# Side-chain substitutions in a minibinder against a PqqD family protein

Target, a PqqD family protein: MSKVVDITDKLNFEESPKLVIRGELYTVNDSAEAMLKMMAYFDDQPTAKTVVEVYEILFSEEDRNRINALKLNFQDLTTIIKAAMDLVRGADDDEESPS

Starting binder: DEDAEEEKLIEIAFEAIENFIEYLREQVEENVEDEEKKEKIMEEVDELEEEMEEKKEELYKIKGSSPFYILRTALALRIDLFFIFLEVLSA

In silico complex, binder last:
């Protein structure tokens, strides 16, 4: 009999932060990969295109489709992006890596 | 060795922030017409630059910070600068 071990309970999962818009939940990508991507894009001189790229990093394609369906203006979209980035910044402030 | 790698990472992460600040000042000067708003945004940039210098010096003094802590610290500053950039686009 092959040995199978479930280690799920031994891992420290932190759920990604979420935004609520009109009662619906949208998950903000606060992964290490997302952090690295944003650092790479912030090395460039940002433009309006950079806003789109950050939006694509912060939200999954499924969630972006749902947000885009709201037909929000640019100011509303930047408000969502700011809220999402605040969640990424706040979640990161709670984590301190030992050395 | 770890100390040399740590200092290199700090320099790389913060050089990008310094370049972003310079770029942002140029964008404010070129694209914000309202002098009162321009002055307010420049004050916000000045405050973030001061915060950046303080965090950079703190990281050098502490020694032994993990690479992830250094990157996370730099990212938080970039997020603040990006918020100012969004403010310029909305101006």
């Amino acid at each position: 009999m092959s040995k199978v071990v479930d280690i799920t309970d031994k891992l420290n999962f932190e759920e990604s932060p979420k935004l609520v818009i009109r009662g619906e939940l949208y998950t903000v990508n606060d992964s290490a990969e997302a952090m690295l991507k944003m650092m790479a894009y912030f090395d460039d001189q940002p433009t309006a295109k950079t806003v789109v790229e950050v939006y694509e990093i912060l939200f999954s394609e499924e969630d972006r489709n749902r947000i885009n369906a709201l037909k929000l203006n640019f100011q509303d979209l930047t408000t969502i992006i700011k809220a999402a980035m605040d969640l990424v910044r706040g979640a990161d402030d709670d984590e301190e890596s030992p050395s | 060795d770890e100390d040399a790698e740590e200092e290199k990472l700090i320099e790389i992460a913060f050089e990008a922030i310094e370049n972003f600040i310079e770029y942002l000042r140029e964008q404010v000067e070129e694209n914000v017409e309202d002098e009162e708003k321009k002055e307010k945004i420049m004050e916000e940039v000045d405050e973030l630059e001061e915060e950046m210098e303080e965090k950079k010096e703190e990281l050098y003094k502490i020694k032994g910070s993990s690479p992830f802590y250094i990157l996370r610290t730099a990212l938080a500053l970039r997020i603040d600068l990006f918020f100012i950039f969004l403010e310029v686009l909305s101006a």

Every structure and binding outcome described here was computed rather than measured.

## 1. Phe83→Tyr + Phe85→Val

Phe83→Tyr + Phe85→Val was predicted to destabilize the complex relative to the parent sequence, the best design so far, which was retained. In binder helix 3, Phe83 had packed against target Lys82, Met85 and Asp86, and Phe85 against target Pro46 and Thr47. The variant could not be placed reliably on the target, leaving the effects of the added hydroxyl and the lost ring unresolved.

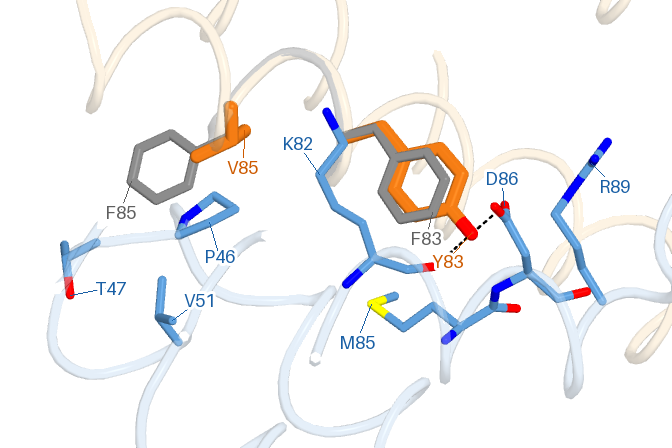
Phe83→Tyr + Phe85→Val near target Pro46, Thr47, Lys82, Met85 and Asp86, with old side chains gray, new ones orange and target residues blue. Only one of the repeated predictions is pictured each time, with dashes for its possible hydrogen bonds; a bond that most other predictions lack is treated as absent in the text.

## 2. Leu71→Glu + Phe85→Leu

In the modelled complex, the Leu71→Glu + Phe85→Leu variant bound less favorably than the parent sequence and was discarded. Leu71, in helix 3, had rested on target Met39. No dependable binding geometry emerged, so either a charge beside that methionine or the removal of the ring from target Pro46 could have been responsible.

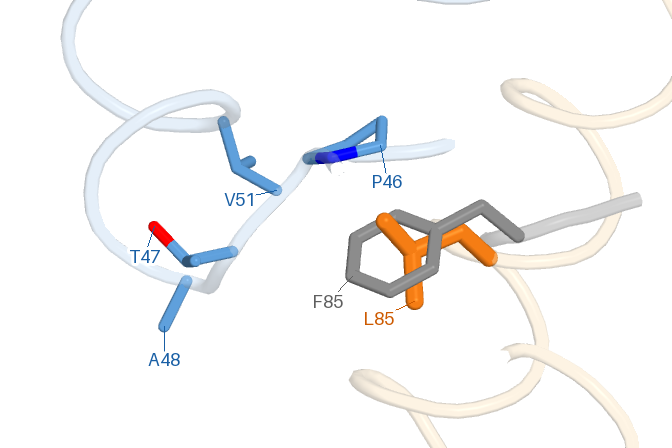
Phe85→Leu beside target Pro46, Thr47, Ala48 and Val51.

## 3. Leu75→Phe

With Leu75→Phe present, the binder's predicted hold on the target tightened, and the variant became the parent sequence. Leucine at this helix 3 position had touched target Met35, Met39 and Phe42. Phenylalanine kept those contacts and also reached target Met38. The larger ring probably filled this hydrophobic patch better, as flexible methionines mold well around aromatic faces.

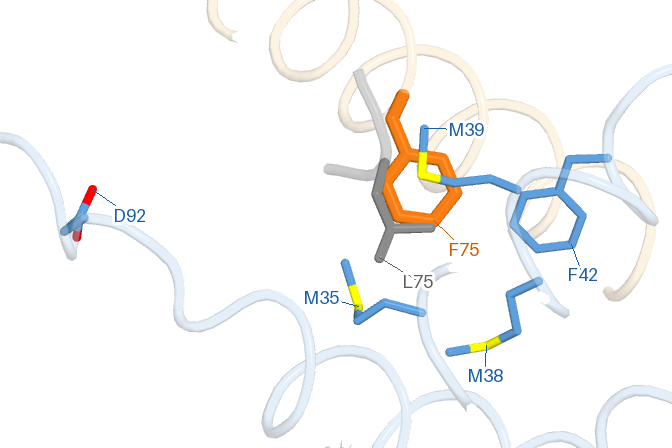
Leu75→Phe among target Met35, Met38, Met39 and Phe42.

## 4. Leu89→Met

The sequence containing Leu89→Met was predicted to bind about as tightly as the parent sequence and was not adopted. Near the end of helix 3, Leu89 had packed against target Phe74, and methionine added target Ala48 and Val51. The wider reach brought no clear benefit, perhaps because ordering a more flexible side chain offset it.

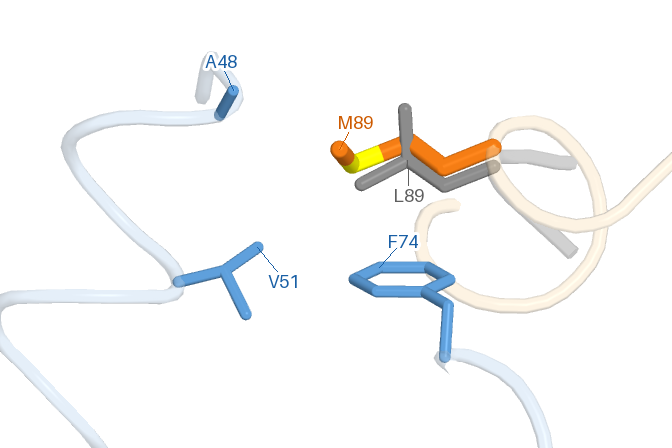
Leu89→Met near target Ala48, Val51 and Phe74.

## 5. Tyr23→His + Phe85→Leu

Tyr23→His + Phe85→Leu was expected to weaken the complex and was rejected. Tyr23, in helix 1, had lain against target Gln45 and Pro46 and hydrogen-bonded to the Pro46 backbone. The variant's placement was uncertain, as with both earlier replacements of Phe85. This recurrence suggested a need for that ring, although it was never changed alone.

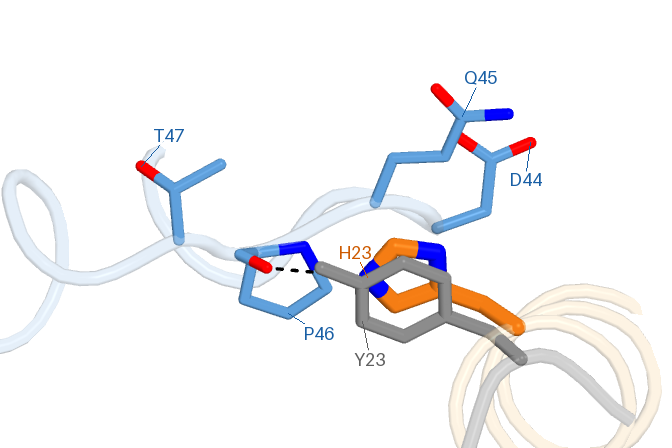
Tyr23→His beside target Asp44, Gln45, Pro46 and Thr47.

## 6. Glu26→Gln + Arg78→Gln

Against the parent sequence, the Glu26→Gln + Arg78→Gln variant was predicted to bind far more tightly, and it became the new parent. Position 26, in helix 1, made no lasting target contact in either form. Arg78, in helix 3, had formed a salt bridge with target Asp43, a hydrogen bond to the backbone of target Phe42, and a packing contact with that residue. Glutamine kept only the packing, while binder Arg72 gained contact with target Met35.

The contacts did not readily explain the gain. A shorter, neutral side chain may have been easier to bury beside target Phe42, but the substitutions were not tested separately.

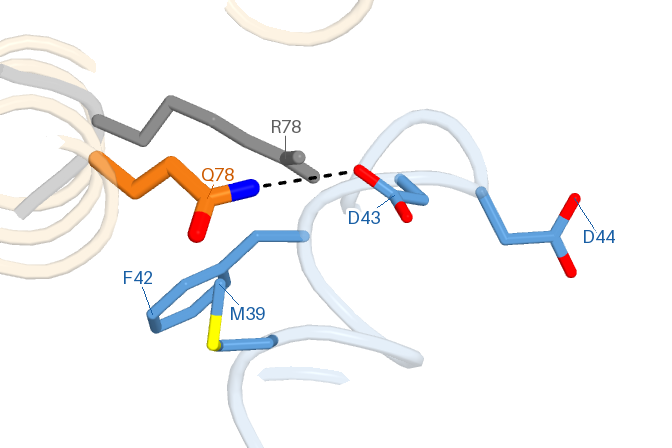
Arg78→Gln near target Met39, Phe42 and Asp43.

## 7. Leu89→Gln

Leu89→Gln destabilized the predicted complex and was not kept. Leucine's packing against target Phe74 disappeared, and glutamine only grazed target Ala48. Since methionine had been tolerated, the site appeared to prefer a hydrophobic side chain to a polar amide of similar length.

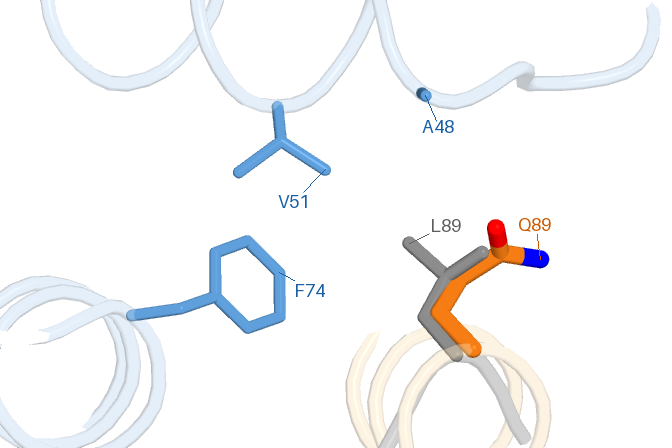
Leu89→Gln near target Ala48, Val51 and Phe74.

## 8. Tyr23→Ala

In the models, the Tyr23→Ala variant bound about as favorably as the parent sequence, which was retained. Alanine still touched target Gln45 but lost both the packing and the hydrogen bond at target Pro46. Binder Gln27 took up a hydrogen bond to the Pro46 backbone, and binder Gln78 bonded to the backbone of target Met39 and Phe42. These gains may have offset the missing tyrosine and the contacts lost from binder Ala76 to target Arg89 and from binder Phe82 to target Met85.

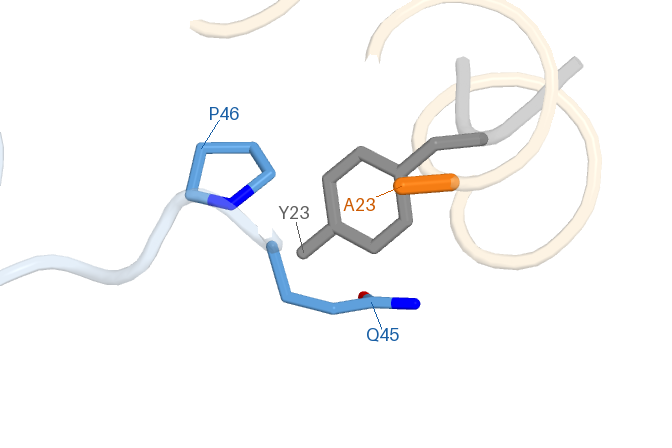
Tyr23→Ala beside target Gln45 and Pro46.

## 9. Ala76→Trp + Phe85→Glu

With Ala76→Trp + Phe85→Glu present, the predicted hold loosened sharply, and the variant was discarded. In helix 3, the backbone of Ala76 had hydrogen-bonded to target Arg89. Tryptophan instead packed against target Met35, Val88, Arg89 and Asp92, hydrogen-bonding to the last. Glu85 made no stable contact, giving up target Pro46 and Thr47, and binder Leu71, Ile79 and Phe82 each lost some packing, although Ile79 gained target Phe42. A carboxylate was probably a poor replacement for a ring against proline, but the bulky tryptophan may also have displaced the helix.

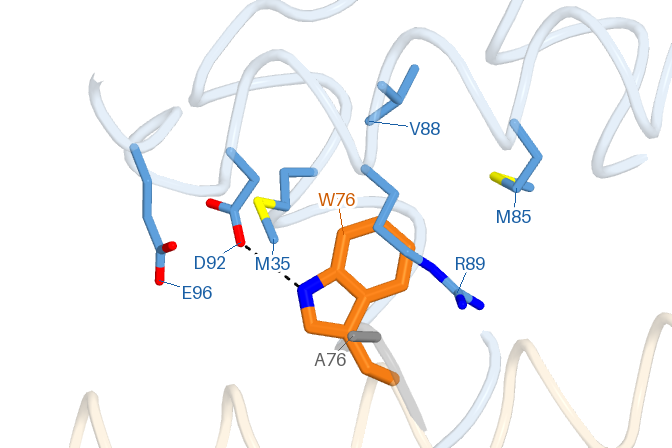
Ala76→Trp near target Met35, Val88, Arg89 and Asp92.

## 10. Gln27→Glu

The sequence containing Gln27→Glu bound with essentially unchanged predicted tightness and was not adopted. Neither side chain at this helix 1 position engaged the target steadily, consistent with the added charge having little effect.

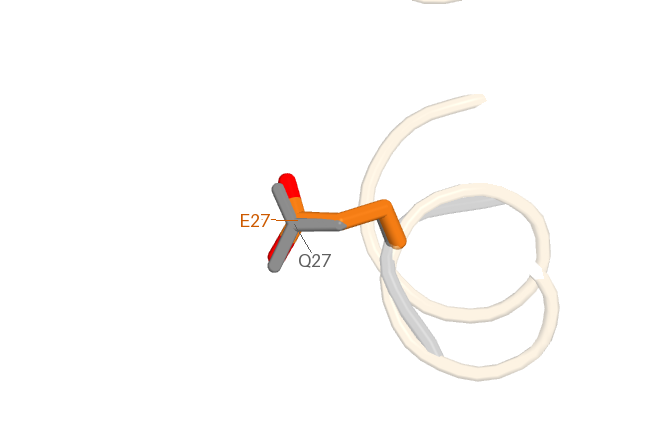
Gln27→Glu, with no target residue near enough to be shown.

## 11. Asp80→Asn + Phe83→Trp

Asp80→Asn + Phe83→Trp was expected to weaken the complex, and the parent sequence was kept. In helix 3, the salt bridge from Asp80 to target Arg89 became a neutral hydrogen bond. Trp83 retained target Lys82 and Asp86 but exchanged target Met85 for Arg89, and binder Ala76 lost its backbone bond to that arginine. Both the lost charge pairing and the lost methionine packing were plausible causes.

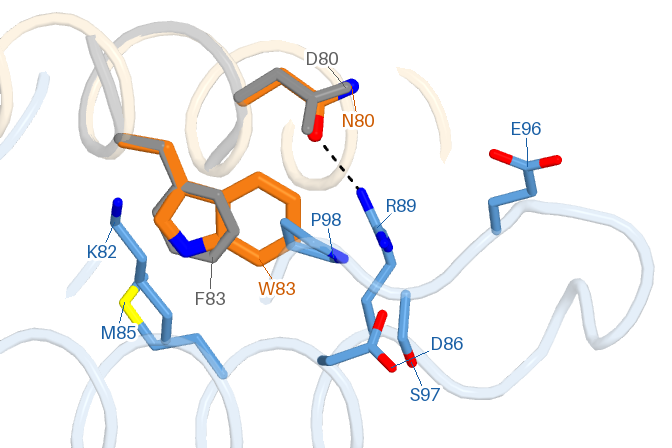
Asp80→Asn + Phe83→Trp near target Lys82, Met85, Asp86 and Arg89.

## 12. Phe75→Leu

Compared with the parent sequence, the Phe75→Leu variant was predicted to bind far more weakly and was rejected. Leucine kept target Met35, Met39 and Phe42 but did not reach target Met38 or Val88, both of which the ring had contacted in this parent. The reversal supported the inference from variant 3 that this patch favored the larger aromatic side chain.

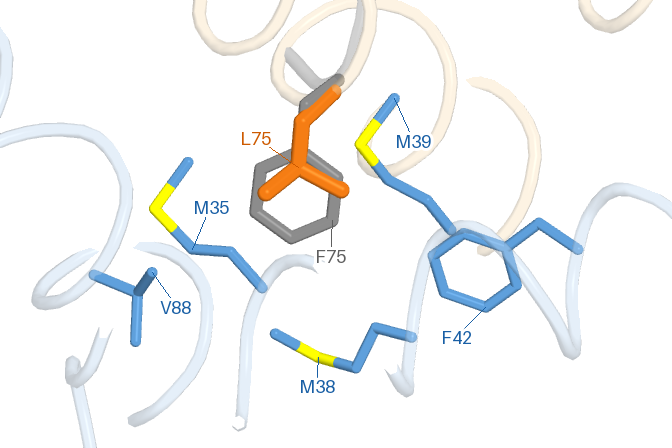
Phe75→Leu among target Met35, Met38, Met39, Phe42 and Val88.

## 13. Ile17→Val + Gln27→Glu

Ile17→Val + Gln27→Glu stabilized the predicted complex, and both substitutions were carried forward. Neither helix 1 position had lasting contact with the target before or after. Elsewhere, binder Arg72 and Gln78 gained hydrogen bonds to the backbone of target Val88 and Met39, respectively. Because Gln27→Glu alone had been neutral, the result pointed to Val17, alone or together with Glu27. The smaller side chain may have adjusted how the binder's helices sat, but direct contacts offered no explanation.

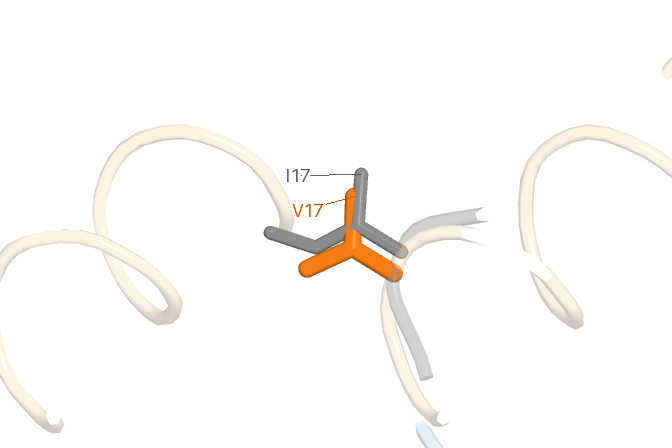
Ile17→Val, with no target residue within drawing distance.

## 14. Glu5→Gln + Ser90→Asn

In the modelled complex, the Glu5→Gln + Ser90→Asn variant bound about as favorably as the parent sequence and was set aside. Position 5, early in helix 1, remained without steady target contact. At the end of helix 3, Ser90 had only brushed target Phe74, whereas asparagine packed against it and hydrogen-bonded to target Thr78. Binder Arg72 lost its bond to target Val88, which may have cancelled any gain.

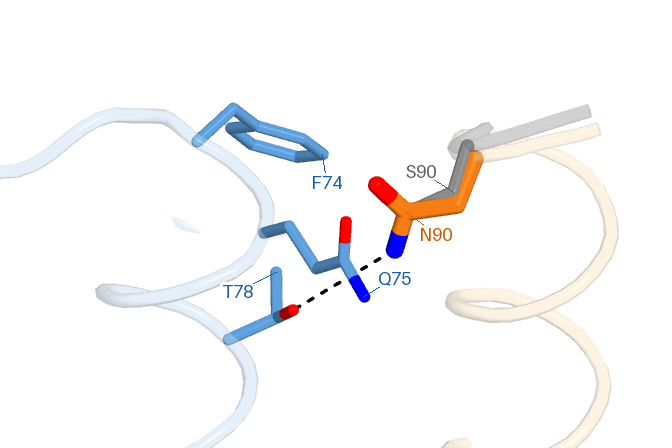
Ser90→Asn beside target Phe74, Gln75 and Thr78.

## 15. Asn19→Arg + Ala76→Ser

With Asn19→Arg + Ala76→Ser present, the predicted hold tightened, and the variant became the parent sequence. Asn19, in helix 1, had made no persistent contact, but arginine formed a salt bridge with target Asp43. Ala76 had only grazed target Arg89 in this parent, whereas serine hydrogen-bonded to it through both backbone and side chain. Binder Gln78 also gained packing against target Met39. Each substitution supplied a polar partner for a charged target residue, and either could have produced the improvement.

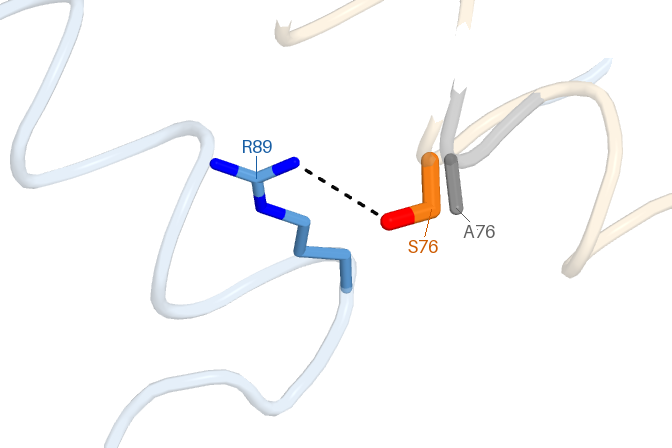
Ala76→Ser beside target Arg89.

## 16. Lys8→Arg + Tyr23→Ala

The sequence containing Lys8→Arg + Tyr23→Ala was predicted to bind more loosely and was not kept. Position 8, in helix 1, had no steady target contact with either residue. Ala23 again kept target Gln45 and lost Pro46, and among other shifts, binder Ala16 and Gln78 lost packing against target Asp43 and Met39, respectively.

In variant 8, binder Gln27 had replaced the tyrosine's hydrogen bond. The Glu27 now present could not ordinarily donate to a backbone carbonyl, and it bonded to target Gln45 instead. This may explain the different outcomes, although an effect of Arg8 was not excluded.

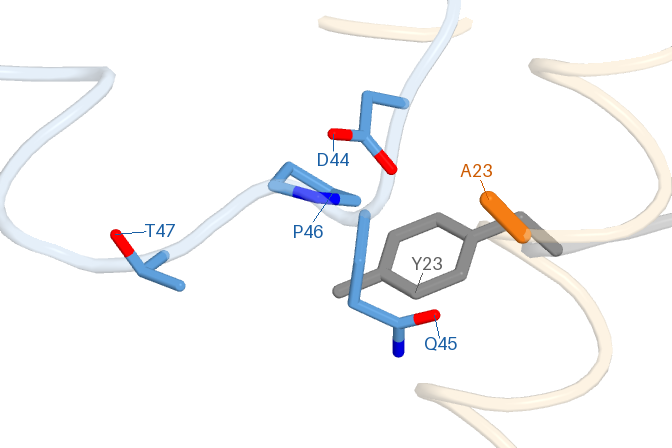
Tyr23→Ala near target Asp44, Gln45, Pro46 and Thr47.

## 17. Ala16→His + Leu71→Tyr

Ala16→His + Leu71→Tyr was expected to weaken the complex greatly and was rejected. His16, in helix 1, kept alanine's packing against target Asp43 and added a hydrogen bond to it, while Tyr71 touched target Met39 as leucine had. However, binder Phe75 lost target Val88, and binder Gln78 lost both its packing and its hydrogen bond at target Met39, although binder Phe82 gained target Pro46. One or both larger side chains may have pushed the neighboring residues out of position.

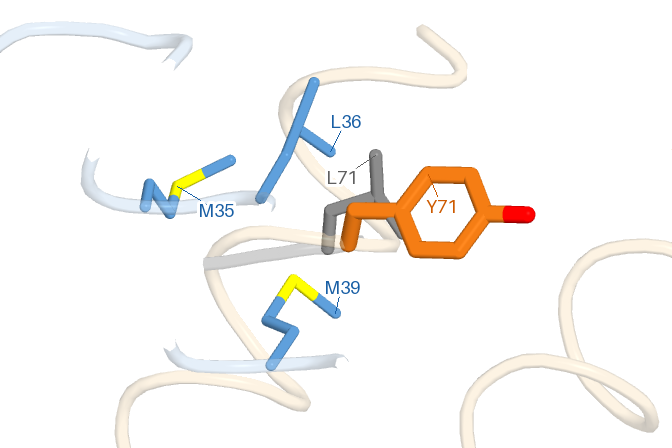
Leu71→Tyr near target Met35, Leu36 and Met39.

## 18. Ile79→Val + Ser90→Asn

The Ile79→Val + Ser90→Asn variant and the parent sequence were predicted to bind about equally, so the parent was retained. In helix 3, valine preserved isoleucine's packing against target Met85 and Arg89, and binder Phe75 gained contact with that arginine. Asn90 again packed against target Phe74, this time without the bond to Thr78. Both changes appeared to be tolerated without benefit.

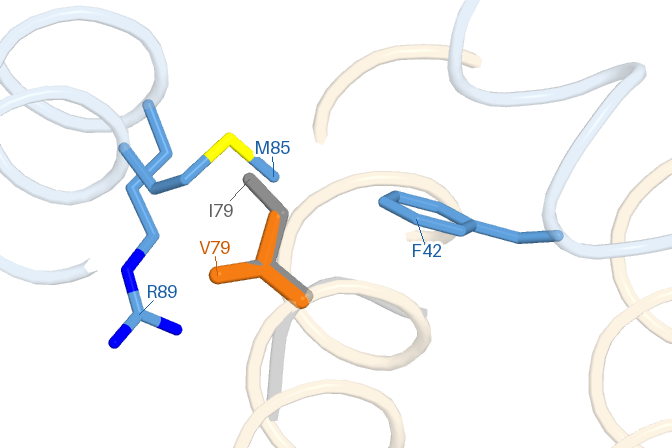
Ile79→Val near target Phe42, Met85 and Arg89.

## The best design and what the predictions favored

Variant 15 was the best design, with a confidently modelled interface and far stronger predicted binding than the starting binder. It carried Ile17→Val + Asn19→Arg + Glu26→Gln + Gln27→Glu + Leu75→Phe + Ala76→Ser + Arg78→Gln.

Final binder: DEDAEEEKLIEIAFEAVERFIEYLRQEVEENVEDEEKKEKIMEEVDELEEEMEEKKEELYKIKGSSPFYILRTAFSLQIDLFFIFLEVLSA

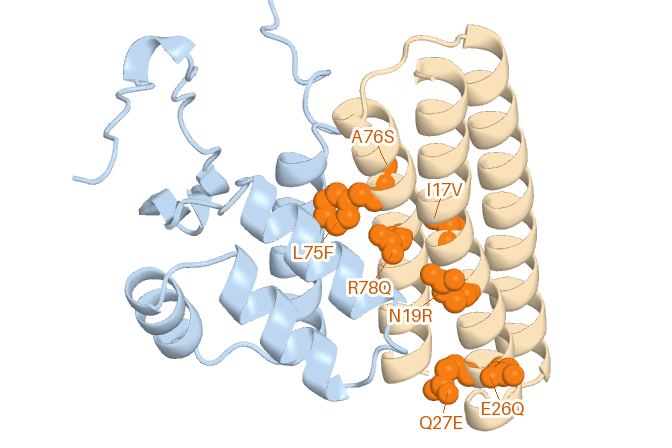
The whole final complex, with the target pale blue, the binder pale orange and side chains that differ from the start shown as orange spheres.

The predictions favored a largely hydrophobic face on binder helix 3. The clearest preference was for phenylalanine over leucine at position 75, against target Met35, Met38, Met39, Phe42 and Val88. Binder Phe82 and Leu86, never varied, extended this face across target Val51. Position 79 accepted isoleucine or valine, and position 89 leucine or methionine. Leu71, Phe83 and Phe85 appeared worth keeping, though all were changed only in pairs.

Around that face, the favored design placed binder Arg19 against target Asp43, Ser76 and Asp80 against target Arg89, and neutral Gln78 beside target Met39 and Phe42. Binder Tyr23 seemed useful at target Pro46 unless another donor could replace its hydrogen bond. Binder Val17 and Gln26 accompanied gains without steady target contact.

The predictions disfavored a polar amide at binder position 89, along with the paired changes that removed the ring at 85, neutralized Asp80, or placed bulky rings at 16, 71 or 76. Added contacts were not sufficient in themselves, particularly when the existing hydrophobic packing suffered.